Engineer: The target is RelE, an addiction module toxin from Moraxella. Where does our nanobody sit on it?

Analyst: Across helices and neighboring strands, on a hydrophobic patch bordered by polar and charged residues. All structures and binding effects here are computed predictions, not measurements.

Engineer: Numbering runs sequentially along each chain, with no antibody scheme.

Target: MTFIETSIFTKAIKELFDDDEYRKIQNELLNDPQKGDLIQGTGGLRKIRFGRNSGKSSGVRILYYYTDEFGRIYLFAVYPKSVKDNITNAEKAVFKTLITILKQELKNG

Starting binder: QLQLVESGGGLVQAGGSMRLSCAASRNILLYDMGWHRQAPGKQRELVAKIGVLLTYYADSVKGRFTISRDNTKNTVYLQMNSLKVEDTAVYYCAAESIIRGPLYWGQGTQVTVSS

The first step is D32K in CDR1. Binder Asp32 hydrogen bonds to target Ser7 and the backbone of Ser7 and Ile8, and rests against Ile8. What happens?

Analyst: Predicted affinity is far lower, and the complex cannot be placed with confidence. Lysine probably cannot replace aspartate as a compact hydrogen bond acceptor.

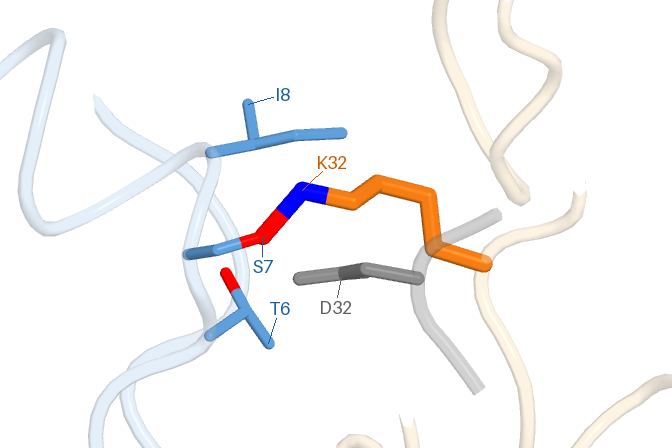
D32K near target Thr6, Ser7 and Ile8, with the old side chain gray, the new one orange and target residues blue. The close-ups each come from a single predicted structure, whose polar contacts are dashed; the text counts only contacts that most of the models share.

Engineer: What about L54Y in CDR2, where leucine touches target Ile8, Ala77 and Tyr79?

Analyst: It scores far below the starting design. Tyrosine keeps only Ile8, and binder Asp32 loses its hydrogen bond to that residue's backbone. The rigid ring may fit poorly here.

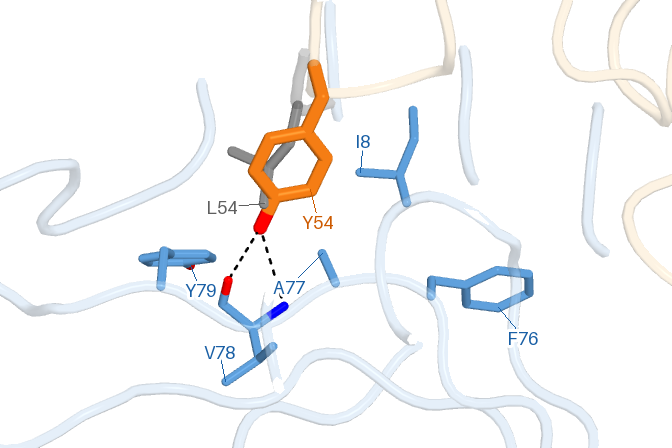
L54Y with target Ile8 and Phe76 through Tyr79.

Engineer: I50D changes a CDR2 isoleucine that only grazes target Ile8. Does it matter?

Analyst: The calculation disfavors it. Aspartate makes no lasting target contact, and the Asp32 bond to target Ile8 again disappears. Isoleucine may support the binder's own fold.

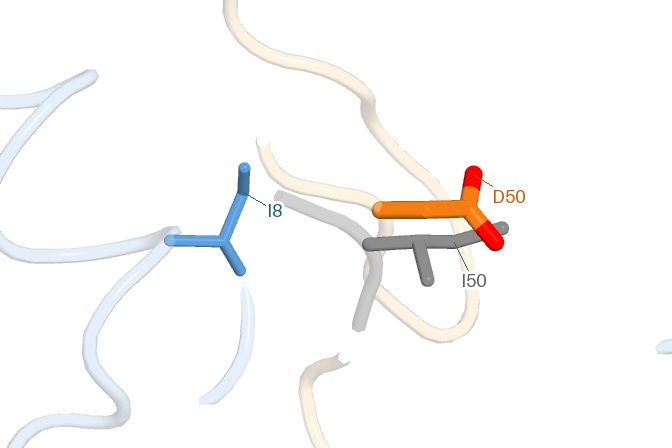
I50D beside target Ile8.

Engineer: Next come D32P, L53I and I98L together. Asp32 bonds to target Ser7 and Ile8; Leu53 in CDR2 meets target Tyr79, Lys84, Ile87 and Glu91; Ile98 in CDR3 meets target Thr6, Phe76 and Leu98.

Analyst: Predicted affinity is about unchanged, so the starting design stays. Binder Pro32 and Leu98 each touch only target Thr6, while Ile53 trades target Ile87 for Ala77 and Phe95. Binder Glu96 gains a hydrogen bond to the target's Ser7 backbone, possibly offsetting the loss of aspartate, but the individual effects cannot be separated.

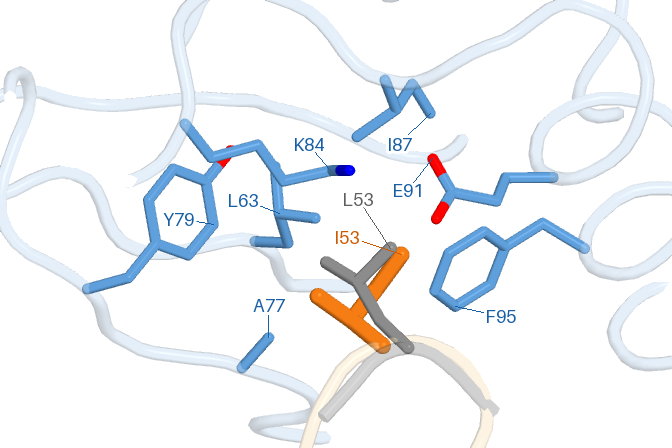
L53I among target residues including Ala77, Tyr79, Ile87 and Phe95.

Engineer: And V52P? This CDR2 valine lies against target Val94, Phe95 and Leu98.

Analyst: That variant is predicted to bind more weakly. Proline retains Phe95 and Leu98 but loses Val94, and its ring may constrain the loop awkwardly.

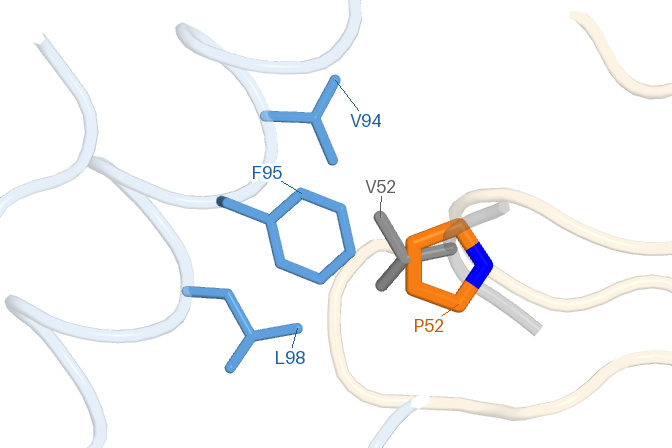
V52P facing target Val94, Phe95 and Leu98.

Engineer: Suppose D32L, V52Y and L54M come together. They replace the aspartate bonded to target Ser7 and Ile8, that same valine, and the leucine on target Ile8, Ala77 and Tyr79.

Analyst: The combination scores about level with the start and is not kept. Leu32 touches target Ile8, Tyr52 meets target Phe76, Phe95 and Leu98, and Met54 reaches target Ile8, Phe9, Ala77 and Val78. New hydrophobic packing may compensate for the missing hydrogen bonds.

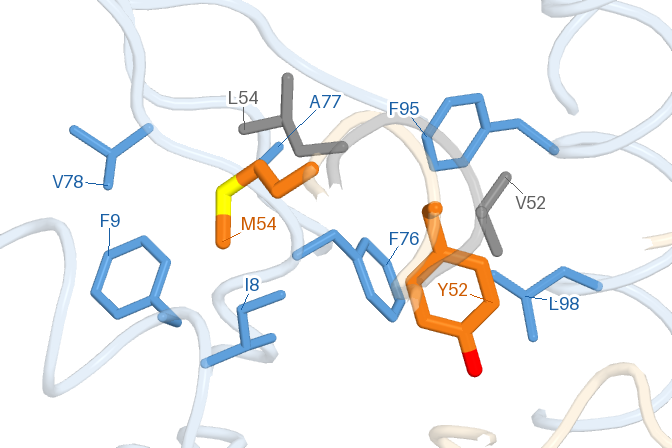
L54M and V52Y with target residues including Ile8, Phe9, Phe76 and Phe95.

Engineer: L53G removes the side chain lying against target Tyr79, Lys84, Ile87 and Glu91. How does it fare?

Analyst: Predicted affinity is lower. Glycine merely brushes Lys84 and Glu91, so it probably leaves the surface that leucine covers exposed, and may loosen the loop too.

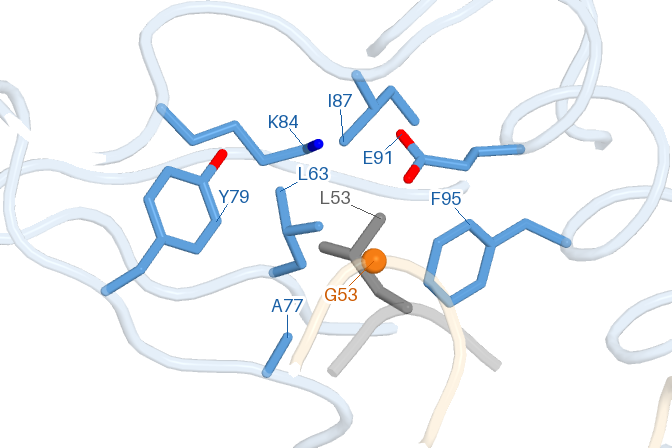
L53G near target residues including Tyr79, Lys84, Ile87 and Glu91.

Engineer: G51I adds a side chain in CDR2, where glycine hardly reaches target Ile8. What follows?

Analyst: It scores below the start. Isoleucine contacts target Thr6 and Ile8, but binder Val52 loses target Leu98, and binder Leu53 loses target Tyr79. Filling this space seems to displace the neighbors.

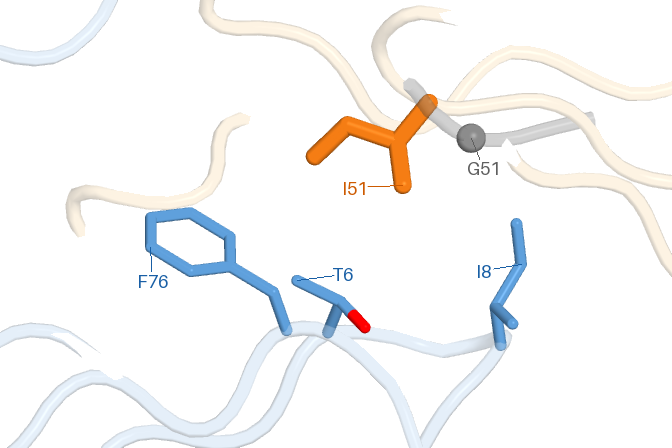
G51I with target Thr6, Ile8 and Phe76.

Engineer: How about I50T, replacing the isoleucine that skims target Ile8?

Analyst: Weaker binding is predicted. Threonine has no stable target contact, and binder Leu54 loses target Tyr79. It branches like isoleucine but may be too small or polar to support the loop.

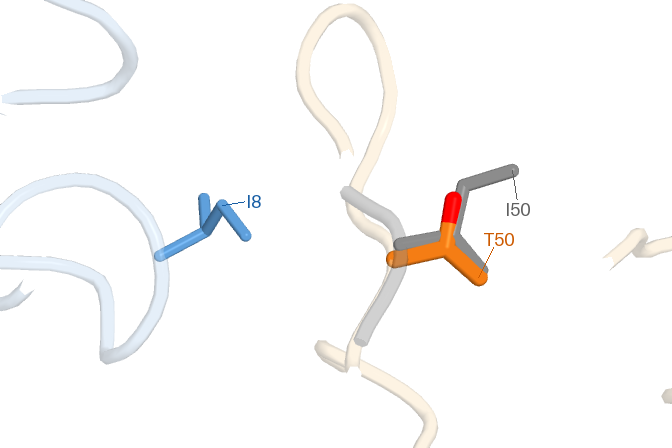
I50T near target Ile8.

Engineer: D32M puts methionine where aspartate bonds to target Ser7 and Ile8. What is the result?

Analyst: It is disfavored by the calculation. Methionine lies against target Thr6 and Ile8 without the hydrogen bonds, and that packing is apparently an inadequate replacement.

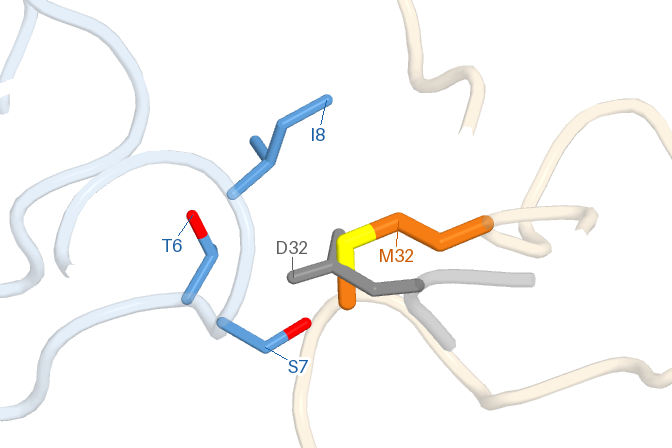
D32M with target Thr6, Ser7 and Ile8.

Engineer: And G51V, at the glycine just brushing target Ile8?

Analyst: Predicted affinity is much lower, with no reliable binding geometry. The loop may need glycine's small size or backbone freedom, though why valine fares worse than the larger isoleucine is unexplained.

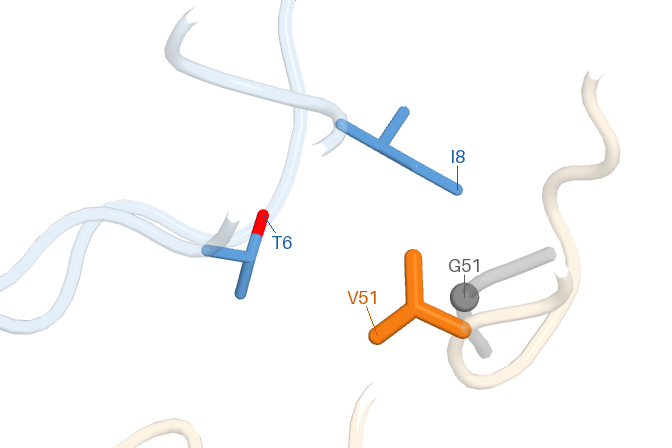
G51V beside target Thr6 and Ile8.

Engineer: I50F swaps the isoleucine at the fringe of target Ile8 for an aromatic residue. How does that compare?

Analyst: It scores far below the start. Phenylalanine finds no steady partner on the target, while binder Val52 loses target Leu98 and binder Ile98 loses target Phe76. Its bulk may distort the binding surface from behind.

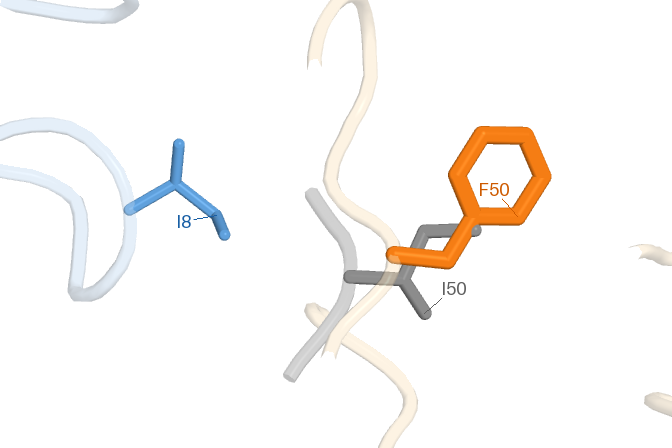
I50F alongside target Ile8.

Engineer: What does I50W do at that same glancing contact with target Ile8?

Analyst: It is strongly disfavored, and no dependable arrangement of the complex emerges. Since polar and aromatic replacements all score lower, position 50 likely depends on isoleucine's shape as well as its hydrophobicity.

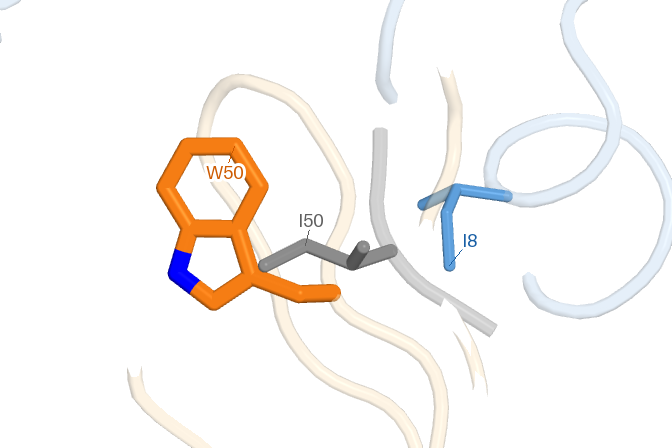
I50W with target Ile8.

Engineer: The next step is I98M in CDR3, where isoleucine contacts target Thr6, Phe76 and Leu98.

Analyst: Predicted affinity is higher, making this the best design so far. Methionine touches only target Leu98. Binder Tyr56 gains target Glu15, but other CDR2 contacts disappear and binder Arg100 approaches the like-charged target Arg72. The contacts do not explain the gain; a flexible, unbranched side chain might relieve strain.

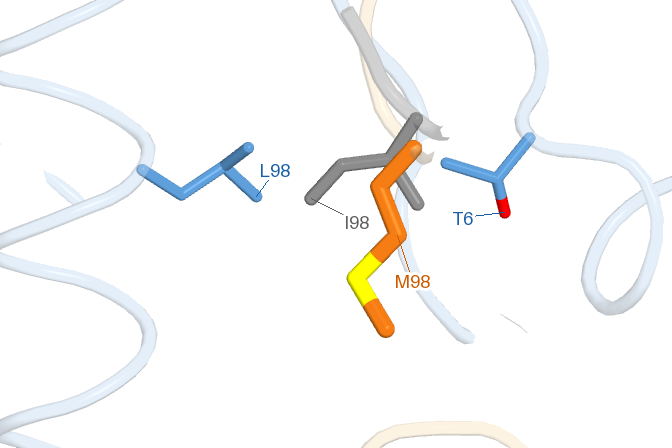
I98M near target Thr6 and Leu98, with the old binder laid onto the new pose.

Engineer: With Met98 carried forward, what does D32M do? Here aspartate bonds to target Ser7 and the Ile8 backbone.

Analyst: It scores below the best design so far. Methionine again rests on target Thr6 and Ile8, while binder Lys49 and Glu96 lose their packing against target Ser7. The polar network appears to matter in both backgrounds.

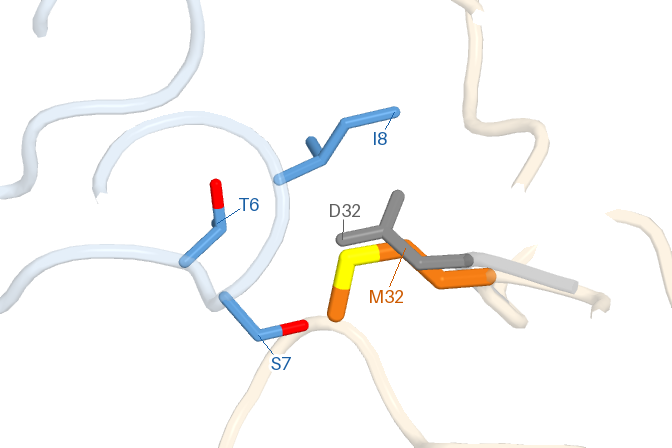
D32M beside target Thr6, Ser7 and Ile8.

Engineer: And D32H, replacing that same partner of target Ser7 and Ile8?

Analyst: It is predicted to bind far more weakly. Histidine touches target Thr6 and Ile8 but forms no hydrogen bond with them. Polarity alone seems insufficient without aspartate's geometry or charge.

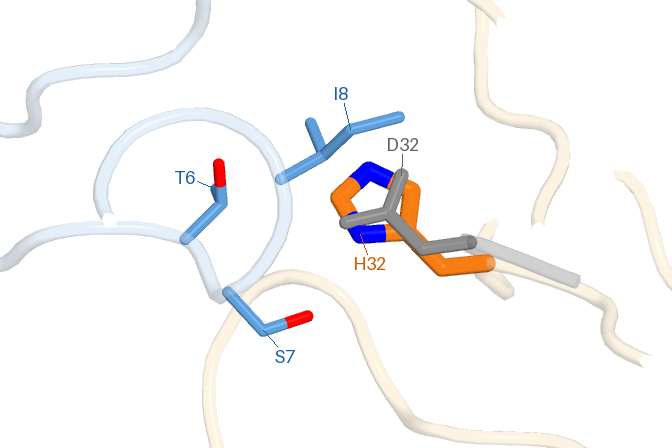
D32H with target Thr6, Ser7 and Ile8.

Engineer: What about V52I? In the Met98 design, valine contacts target Glu91, Val94 and Phe95.

Analyst: The calculation favors it, and it is carried forward. Isoleucine keeps the same partners, while binder Leu53 trades target Lys84 for Glu91. The extra carbon may fill the space against the helix more snugly.

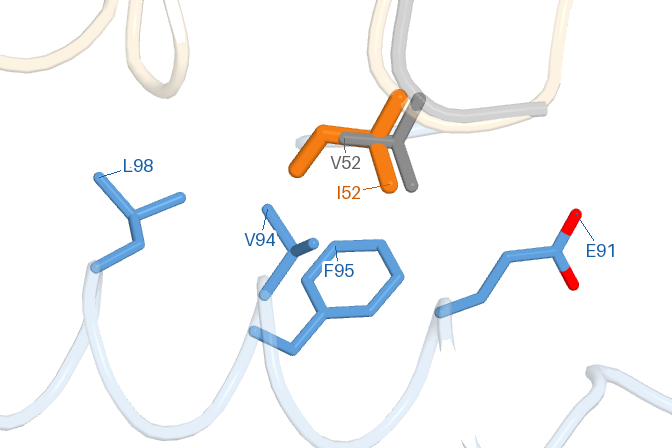
V52I facing target Glu91, Val94, Phe95 and Leu98.

Engineer: Now take L29I and L30R in CDR1 with I99F in CDR3. Leu29 touches target Val94 and Thr97, Leu30 touches target Leu98 and Ile101, and Ile99 touches target Leu98, Ile101 and Leu102.

Analyst: Together they are predicted to bind more tightly than the best design so far, and are kept. Ile29 meets target Thr97 and Leu98, Arg30 forms a salt bridge with target Glu105, and Phe99 adds target Tyr74 to its predecessor's partners. Charge pairing and broader aromatic packing could both contribute, but no single substitution can be credited.

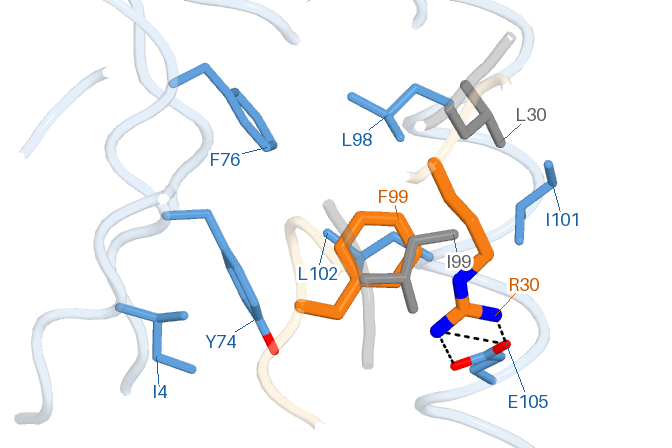
I99F and L30R with target residues including Tyr74, Leu98, Leu102 and Glu105.

Engineer: Which design is best overall?

Analyst: The one carrying L29I, L30R, V52I, I98M and I99F. It scores far above the start, and its interface is predicted with confidence.

Final binder: QLQLVESGGGLVQAGGSMRLSCAASRNIIRYDMGWHRQAPGKQRELVAKIGILLTYYADSVKGRFTISRDNTKNTVYLQMNSLKVEDTAVYYCAAESMFRGPLYWGQGTQVTVSS

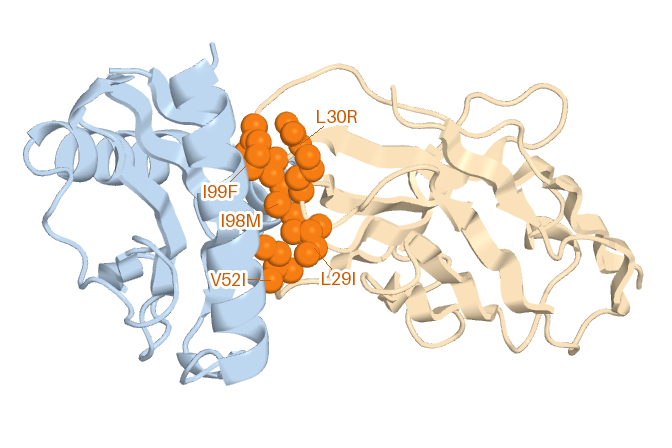
The whole final complex, with the target pale blue, the binder pale orange and side chains that differ from the start as orange spheres.

Engineer: So what does this target want from a binder?

Analyst: The predictions favor a polar anchor surrounded by fitted hydrophobic packing. Binder Asp32, Lys49 and Glu96 hydrogen bond to target Ser7, and Asp32 also holds the backbone of target Ser7 and Ile8. In CDR2 they favor aliphatic side chains: Ile52 on target Val94 and Phe95, Leu53 around target Tyr79 and Ile87, and Leu54 on target Ile8 and Ala77. Along the helix bearing target Leu98, they favor flexible Met98 and, as a group, Ile29, aromatic Phe99 and positive Arg30 opposite target Glu105.

They disfavor replacing binder Asp32 on its own, proline at 52, glycine at 53 and tyrosine at 54. They also favor keeping binder Ile50 and Gly51, which scarcely touch the target but probably shape the loop that does.